# Designing a nanobody against a DUF6894 protein

The target is a DUF6894 domain-containing protein from Methylobacterium durans.

Target sequence: MKTPRYFIDLHDGSGLLRDDEGFELPDEEAARGKLTSILGRVAREFLPDTDQQVFTAAVRDQTGKVILRARLSLEVERTN

Starting nanobody, numbered sequentially along the chain: DVQLVESGGGLVQPGGSLRLSCAASGDHSHIITMGWYRQAPGKQRELVATILISSSTKYADSVKGRFTISRDNAKNTVYLQMNSLRPEDTAVYYCNADNFGSPNDDQDYWGQGTLVTVSS

Co-folded model of the target and the binder:
Amino acid sequence: MKTPRYFIDLHDGSGLLRDDEGFELPDEEAARGKLTSILGRVAREFLPDTDQQVFTAAVRDQTGKVILRARLSLEVERTN
Amino acid sequence: DVQLVESGGGLVQPGGSLRLSCAASGDHSHIITMGWYRQAPGKQRELVATILISSSTKYADSVKGRFTISRDNAKNTVYLQMNSLRPEDTAVYYCNADNFGSPNDDQDYWGQGTLVTVSS
């Protein structure tokens, strides 16, 4: 049985990084883990210096179907 | 495997400008972020600027308003436009790229460095 291949696209509001090569991962749970790992590292790098940011990511399977989506957003509101 | 090749360093007077370039080659399909670090003699390497995709950027406080990072994803190239240069900007500038294609998320790639000297 071939190892499944998943494609992980990343979007930062106006820019899209489309994954045309993909990742060989054993199952959807592994693809979810890879998705969240990418989002977590991106967030750690870029969120501390902004009051407002949205990142979205999607996992596509080999048929081109989006099987998972994730959204990570920050909005810092000043009060007083 | 990813190779990063920097160019554009040199000697410039205070107040002058330089533009650094860094081109990625090899297995660069999963590079998510690219950026620039610098190391002055006797100091630790420090972040200068990073860019996610083509629009989300981060800058060190010491360079905000003077340096601009940009990225051409079709050419897999990141640029650093350095304006209003000061003697304290003198350092070796290193290109950096994060690649998420390996099972290990800690895999960073670095260029050889390009020297920028700002002297009066």
């Amino acid at each position: 049985m071939k190892t499944p291949r998943y494609f992980i696209d990343l979007h930062d509001g106006s820019g899209l990084l489309r994954d045309d090569e993909g990742f060989e991962l054993p199952d959807e749970e592994a693809a979810r883990g890879k998705l969240t790992s990418i989002l977590g590292r991106v967030a750690r790098e870029f969120l501390p210096d902004t009051d407002q940011q949205v990142f979205t990511a999607a996992v596509r399977d080999q048929t081109g179907k989006v099987i998972l989506r994730a959204r990570l957003s920050l909005e810092v509101e000043r009060t007083n | 495997d990813v190779q990063l090749v920097e160019s554009g360093g040199g000697l410039v007077q205070p107040g002058g400008s330089l533009r650094l370039s860094c081109a990625a080659s090899g297995d660069h399909s999963h590079i998510i972020t690219m950026g620039w670090y610098r190391q002055a003699p006797g100091k630790q390497r420090e972040l200068v600027a990073t860019i996610l995709i083509s629009s989300s950027t981060k800058y060190a406080d010491s360079v905000k308003g003077r340096f601009t990072i940009s990225r051409d994803n079709a050419k897999n190239t990141v640029y650093l436009q350095m304006n209003s240069l000061r003697p304290e900007d003198t350092a070796v500038y290193y290109c950096n790229a994060d690649n998420f294609g390996s099972p290990n998320d800690d895999q960073d790639y670095w260029g050889q460095g390009t020297l920028v000297t700002v002297s009066s």

Every structure and binding outcome here is a prediction from a modeled interface, not a measurement.

## Step 1

What does glycine in place of Ser102 do in the binder's CDR3?

It ranks about the same, so the starting design remains the running best. The hydrogen bond to target Lys34 comes from the backbone, which glycine also supplies.

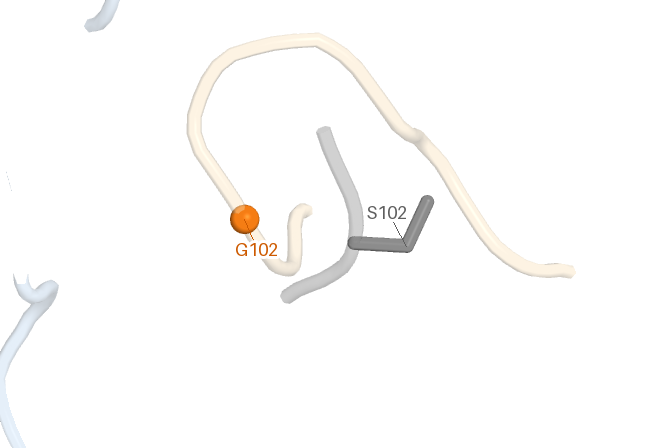
Glycine in place of Ser102, with the old side chain gray and the new orange; target residues, blue in close-ups, are too distant to appear here. Dashes in these pictures mark polar contacts in a single prediction; some don't hold up in repeat predictions, and the text doesn't count them.

## Step 2

How does CDR2 fare with threonine in place of Ser56 and arginine in place of Lys58?

The pair ranks higher and is carried forward. Thr56 keeps a hydrogen bond to target Asp12, loses the backbone one, and adds packing against target Asp12 and Phe46. Arg58 repeats lysine's contacts with the target: a hydrogen bond to the Glu45 backbone, a salt bridge with Asp49 and contact with Phe46. This step alone cannot divide the credit.

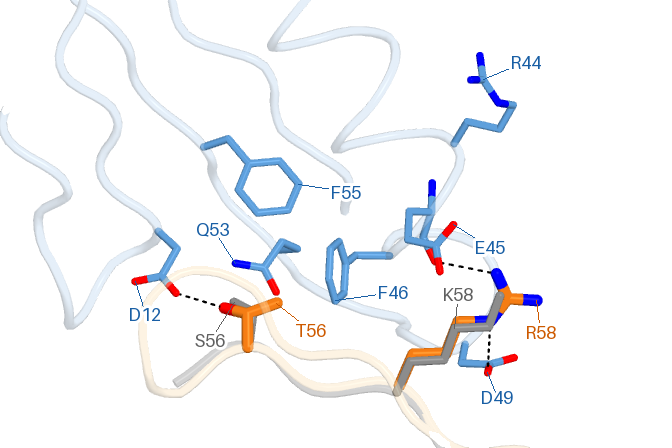
Arginine in place of Lys58 and threonine in place of Ser56, near target Asp12, Glu45, Phe46 and Asp49.

## Step 3

What happens with valine in place of Asp98 in CDR3?

The predicted gain is large, and Val98 joins the running best. A salt bridge with target Arg41 gives way to packing against the same residue, while binder Phe100 and Asp105 pick up target Ser37. Binder Asp108 already pairs with Arg41, so another acid may cost more to strip of water than it repays.

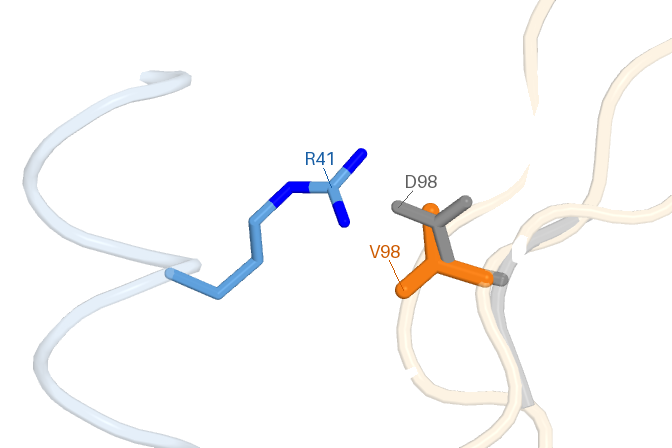
Valine in place of Asp98, beside target Arg41.

## Step 4

What about glutamate in place of His30 in CDR1, with asparagine in place of Arg58?

The design ranks far lower and is set aside. His30 hydrogen-bonds to target Asp19 and the Gly22 backbone, whereas glutamate brings a negative charge near target Asp19 and Glu21. Asn58 keeps only target Phe46. Both repulsion and the lost salt bridge probably contribute.

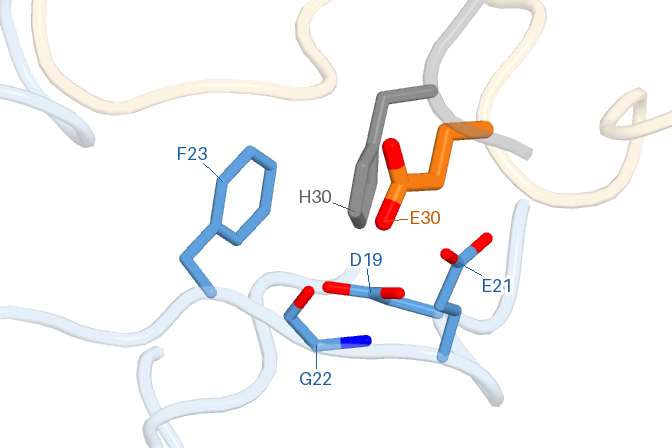
Glutamate in place of His30, with target Asp19, Glu21, Gly22 and Phe23.

## Step 5

Suppose CDR1 takes proline in place of Ser29 and isoleucine in place of Thr33, while CDR2 takes threonine in place of Ser54 and glycine in place of Ser55. What follows?

The nanobody is predicted to bind more tightly, and all four are kept. Where Thr33 meets only target Phe46, Ile33 also lies against Arg41, Val42 and Glu45 on the target helix. Ser54 has no steady partner, but Thr54 nestles against target Leu10 and Gly15 and hydrogen-bonds to Asp12. Pro29 still meets target Glu21, and Gly55 gives up a hydrogen bond to target Ser14. The added packing plausibly explains the shared gain.

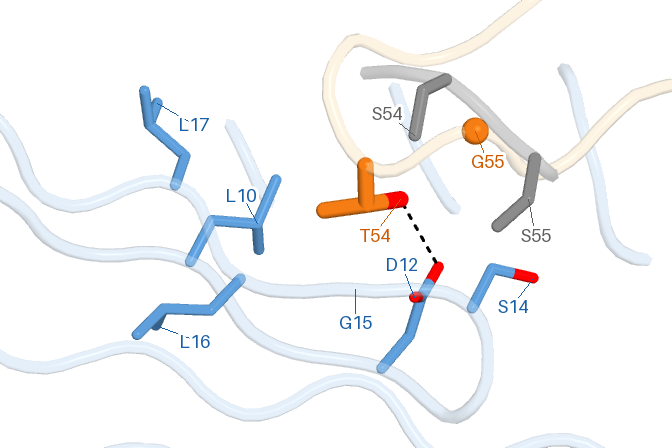
Threonine in place of Ser54 and glycine in place of Ser55, with the old binder overlaid on the new pose, near target Leu10, Asp12, Ser14 and Gly15.

## Step 6

Does lysine in place of Arg58, by itself, make a difference?

It is expected to hurt, so arginine stays. Lysine holds the target's Glu45 backbone and Phe46 but loses Pro48 and the Asp49 salt bridge. The charge is the same, which suggests that arginine's longer, broader side chain spans this patch better.

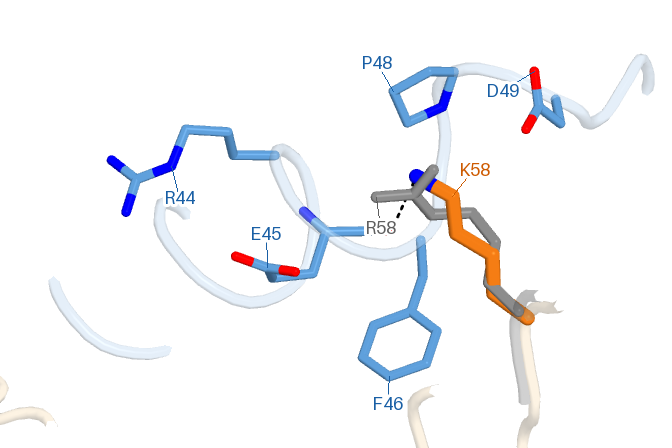
Lysine in place of Arg58, with target Glu45, Phe46, Pro48 and Asp49.

## Step 7

How does the binder respond to tryptophan in place of Thr56?

The substitution is computed to be unfavorable and is dropped. Threonine hydrogen-bonds to target Asp12 and Ser14. Tryptophan loses the Asp12 bond, reaches Ser14 through its backbone, and rests on target Phe46 and Gln53. The ring may be too bulky to sit comfortably here.

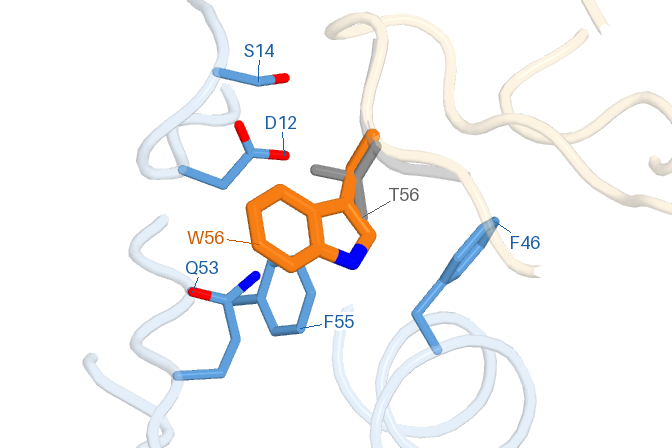
Tryptophan in place of Thr56, among target Asp12, Ser14, Phe46 and Gln53.

## Step 8

What comes of glutamate in place of Asp105 in CDR3?

The ranking hardly moves, and the running best stands. Asp105 now has no steady target contact, and the longer acid only grazes target Lys34.

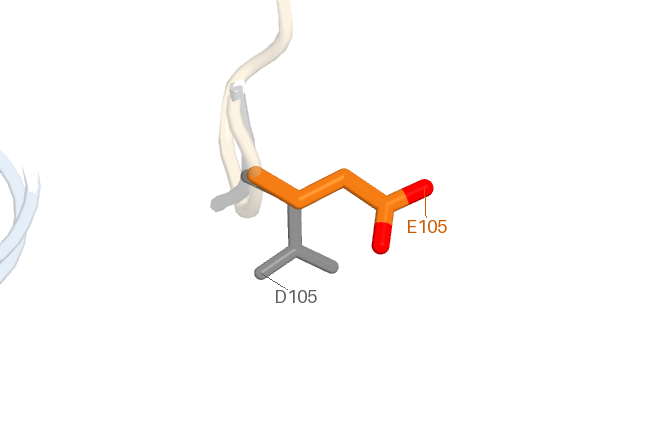
Glutamate in place of Asp105, with no target residue near enough to draw.

## Step 9

Where does the binder land with serine in place of Pro29, valine in place of Phe100, tyrosine in place of Ser102 and proline in place of Asn104?

It ranks about level, and none is adopted. Val100 keeps the backbone hydrogen bond to target Lys34 and contact with Ile38, trading target Arg41 for Phe23. Ser29 still meets target Glu21. Tyr102 loses its backbone bond and, like Pro104, merely brushes Lys34.

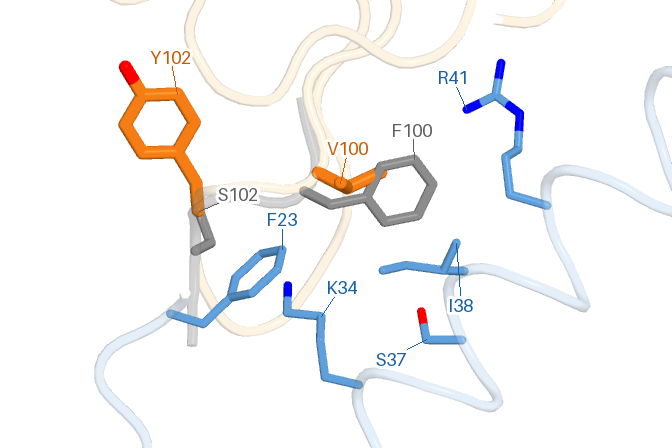
Valine in place of Phe100 and tyrosine in place of Ser102, near target Phe23, Lys34, Ile38 and Arg41.

## Step 10

What if the binder has leucine in place of Ile33, isoleucine in place of Arg58, arginine in place of Tyr59 and threonine in place of Pro103?

The predicted loss is large, and the set is discarded. Ile58 touches target Phe46 and Asp49 but can form neither arginine's hydrogen bond nor its salt bridge, and Leu33 loses target Val42. These seem likelier causes than binder positions 59 and 103, which scarcely reach the target.

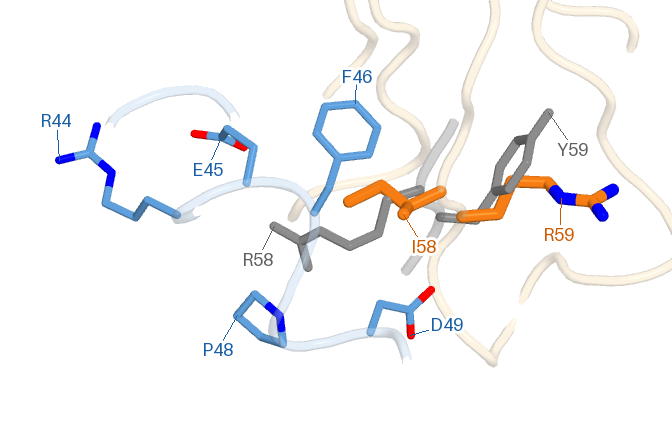
Isoleucine in place of Arg58 and arginine in place of Tyr59, by target Glu45, Phe46 and Asp49.

## Step 11

And a binder with tryptophan in place of Leu52, asparagine in place of Arg58, histidine in place of Pro103 and glutamine in place of Asp106?

It is predicted to bind far more weakly and is not kept. Trp52 retains leucine's hydrophobic partners, target Leu10, Val42, Phe46 and Phe55, and His103 has no steady contact. Asn58 and Gln106 give up salt bridges with target Asp49 and Arg41 respectively, a plausible cost, though no substitution is isolated.

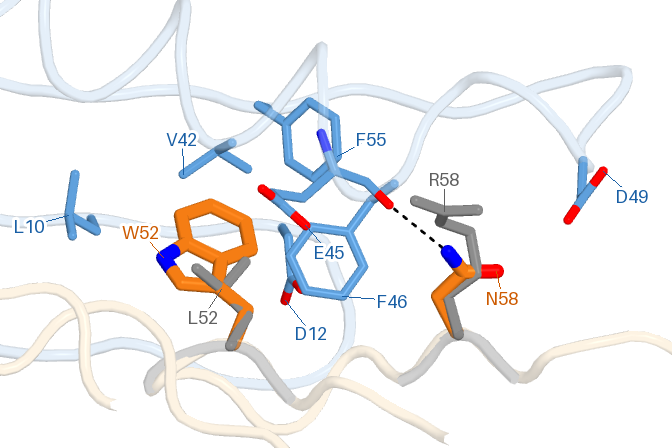
Tryptophan in place of Leu52 and asparagine in place of Arg58, with target Leu10, Val42, Phe46, Asp49 and Phe55.

## Step 12

What do threonine in place of Ile33 and lysine in place of Arg58 do together?

The binder ranks far lower, so neither stays. Thr33 loses target Arg41, Val42 and Glu45, and Lys58 lacks the salt bridge with target Asp49. Since lysine alone costs less in step 6, isoleucine's coverage of the helix appears to matter in its own right.

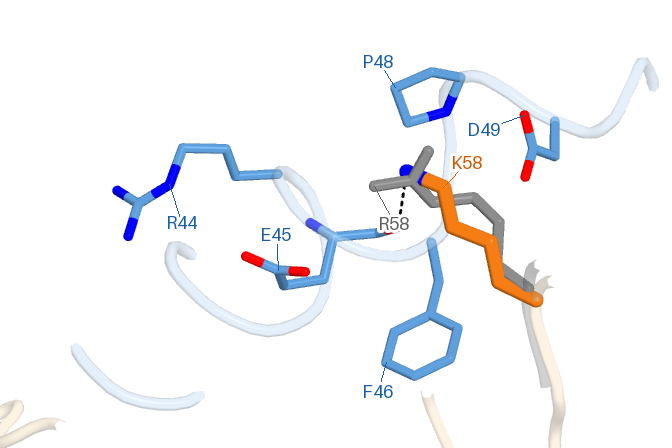
Lysine in place of Arg58, beside target Glu45, Phe46, Pro48 and Asp49.

## Step 13

How about serine in place of Thr50, phenylalanine in place of Ile51, isoleucine in place of Thr54 and asparagine in place of Asp108?

Together they are expected to hurt, leaving the running best unchanged. Binder Ile54 spreads further over the target but loses the hydrogen bond to target Asp12, and Asn108 loses the salt bridge with target Arg41. Ser50's new hydrogen bond to target Glu45 apparently does not compensate, and Phe51 stays peripheral.

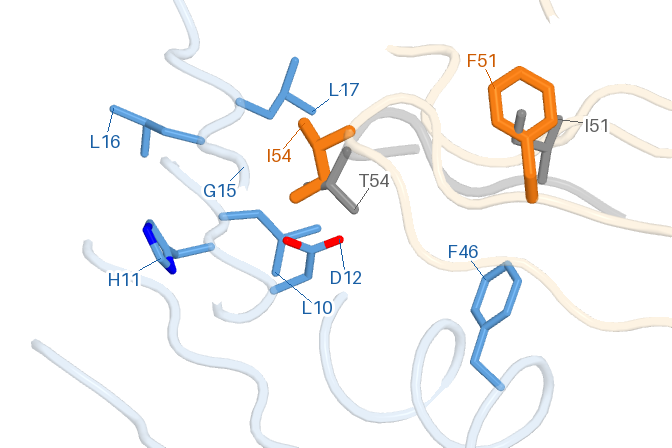
Isoleucine in place of Thr54 and phenylalanine in place of Ile51, near target Leu10, Asp12, Leu17 and Phe46.

## Step 14

What results from serine in place of Ile33, valine in place of Thr54, methionine in place of Phe100 and glutamate in place of Gly101?

This binder is computed to be strongly unfavorable and is left behind. Ser33 reaches only target Phe46, Val54 lacks the hydroxyl that bonds to target Asp12, and Met100 loses the backbone bond to target Lys34, which Glu101 only skims. Any of these losses could contribute.

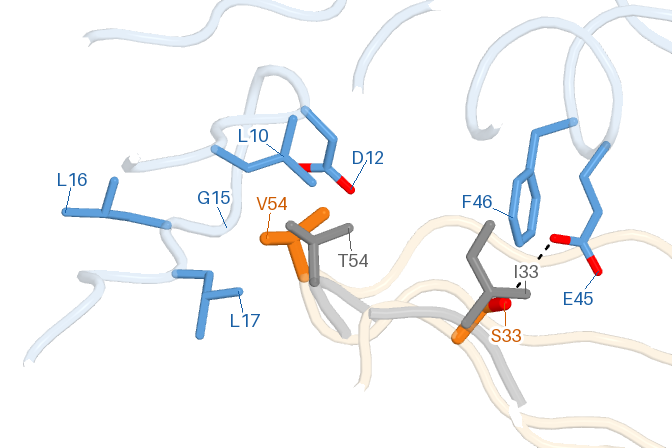
Valine in place of Thr54 and serine in place of Ile33, with target Leu10, Asp12, Glu45 and Phe46.

## Step 15

How does the binder do with serine in place of Thr56 and lysine in place of Arg58?

It ranks lower, and the running best holds. Ser56 keeps the hydrogen bonds to target Asp12 and Ser14 but loses Phe46, while Lys58 retains only Phe46. Lysine alone gives a similar outcome, so serine's share is uncertain.

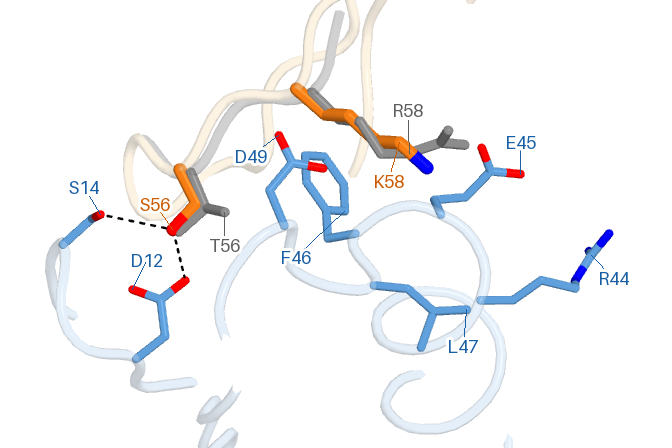
Lysine in place of Arg58 and serine in place of Thr56, near target Asp12, Ser14, Phe46 and Asp49.

## Step 16

What is the effect of valine in place of Pro29 and leucine in place of Thr56?

Predicted binding is about the same, and neither is taken up. Binder Val29 eases away from target Glu21. Leu56 gives up threonine's hydrogen bonds but lies against target Phe46 and Phe55, so hydrophobic contact may stand in for polar contact here.

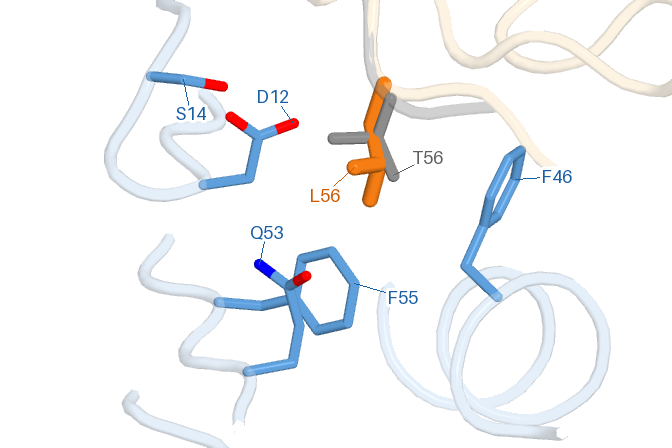
Leucine in place of Thr56, among target Asp12, Ser14, Phe46 and Phe55.

## Step 17

What about valine in place of Ile53 and valine in place of Phe100?

The pair is computed to be roughly neutral and is not retained. Binder Val53 still meets target Leu17, and Val100 again holds target Phe23, Ile38 and Lys34. An aromatic ring seems optional at position 100.

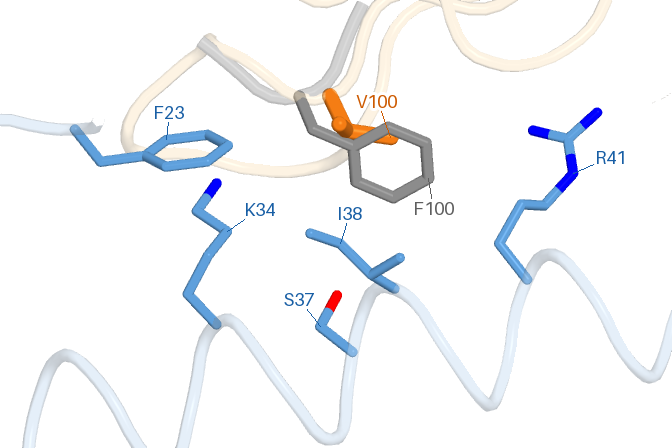
Valine in place of Phe100, with target Phe23, Lys34, Ile38 and Arg41.

## Step 18

Does asparagine in place of Thr54 make a difference?

It brings a large predicted loss, so threonine stays. Asparagine still hydrogen-bonds to target Asp12 but loses the packing against Leu10, Asp12 and Gly15, and binder Thr56 loses its bond to target Ser14. A hydrogen bond without close fit appears insufficient.

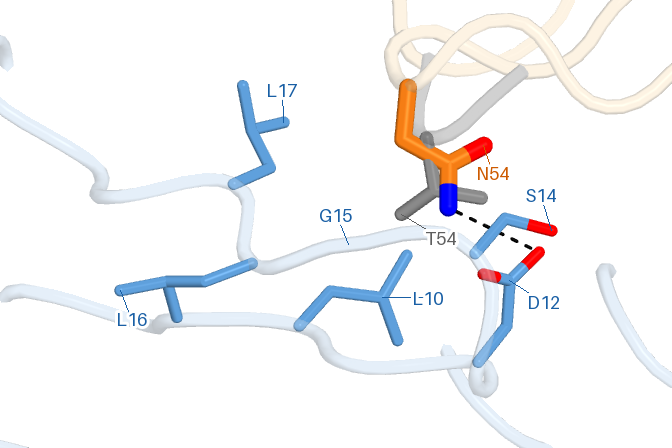
Asparagine in place of Thr54, near target Leu10, Asp12, Ser14 and Gly15.

## Step 19

What does valine in place of Ile51 do in CDR2?

It ranks about even and is not carried forward. Either side chain makes only glancing contact with target Phe46, which probably leaves little to gain or lose.

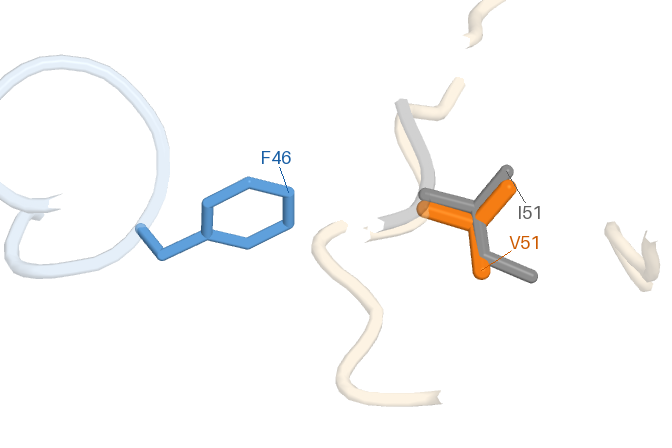
Valine in place of Ile51, beside target Phe46.

## What this target wants from a binder

The overall best comes from step 5 and ranks far higher than the start, with a confidently predicted interface. It carries Pro29, Ile33, Thr54, Gly55, Thr56, Arg58 and Val98.

Final sequence: DVQLVESGGGLVQPGGSLRLSCAASGDHPHIIIMGWYRQAPGKQRELVATILITGTTRYADSVKGRFTISRDNAKNTVYLQMNSLRPEDTAVYYCNAVNFGSPNDDQDYWGQGTLVTVSS

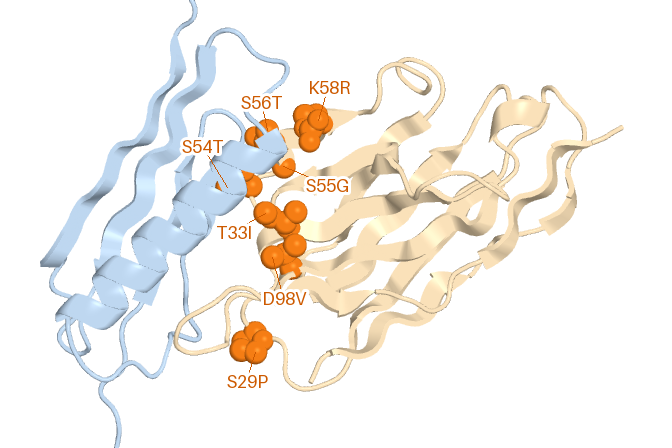
The final complex, with the target pale blue, the binder pale orange and side chains that differ from the start as orange spheres.

The predictions favor hydrophobic cover around target Val42 and Phe46, supplied by binder Ile33 and Leu52, with arginine at position 58 reaching the target's Glu45 backbone and Asp49. At binder position 54 they favor threonine, which both packs closely and hydrogen-bonds to target Asp12. Near target Arg41 they prefer valine to aspartate at position 98, leaving the salt bridges to binder Asp106 and Asp108.

Binder position 56 appears to accept threonine or leucine, and positions 29, 100, 102 and 105 tolerate some change. The predictions disfavor tryptophan at 56, asparagine at 54, small polar residues at 33 and every tested replacement for Arg58. Less certainly, since these come only in combinations, they also disfavor an acid at position 30 and neutralizing Asp106 or Asp108.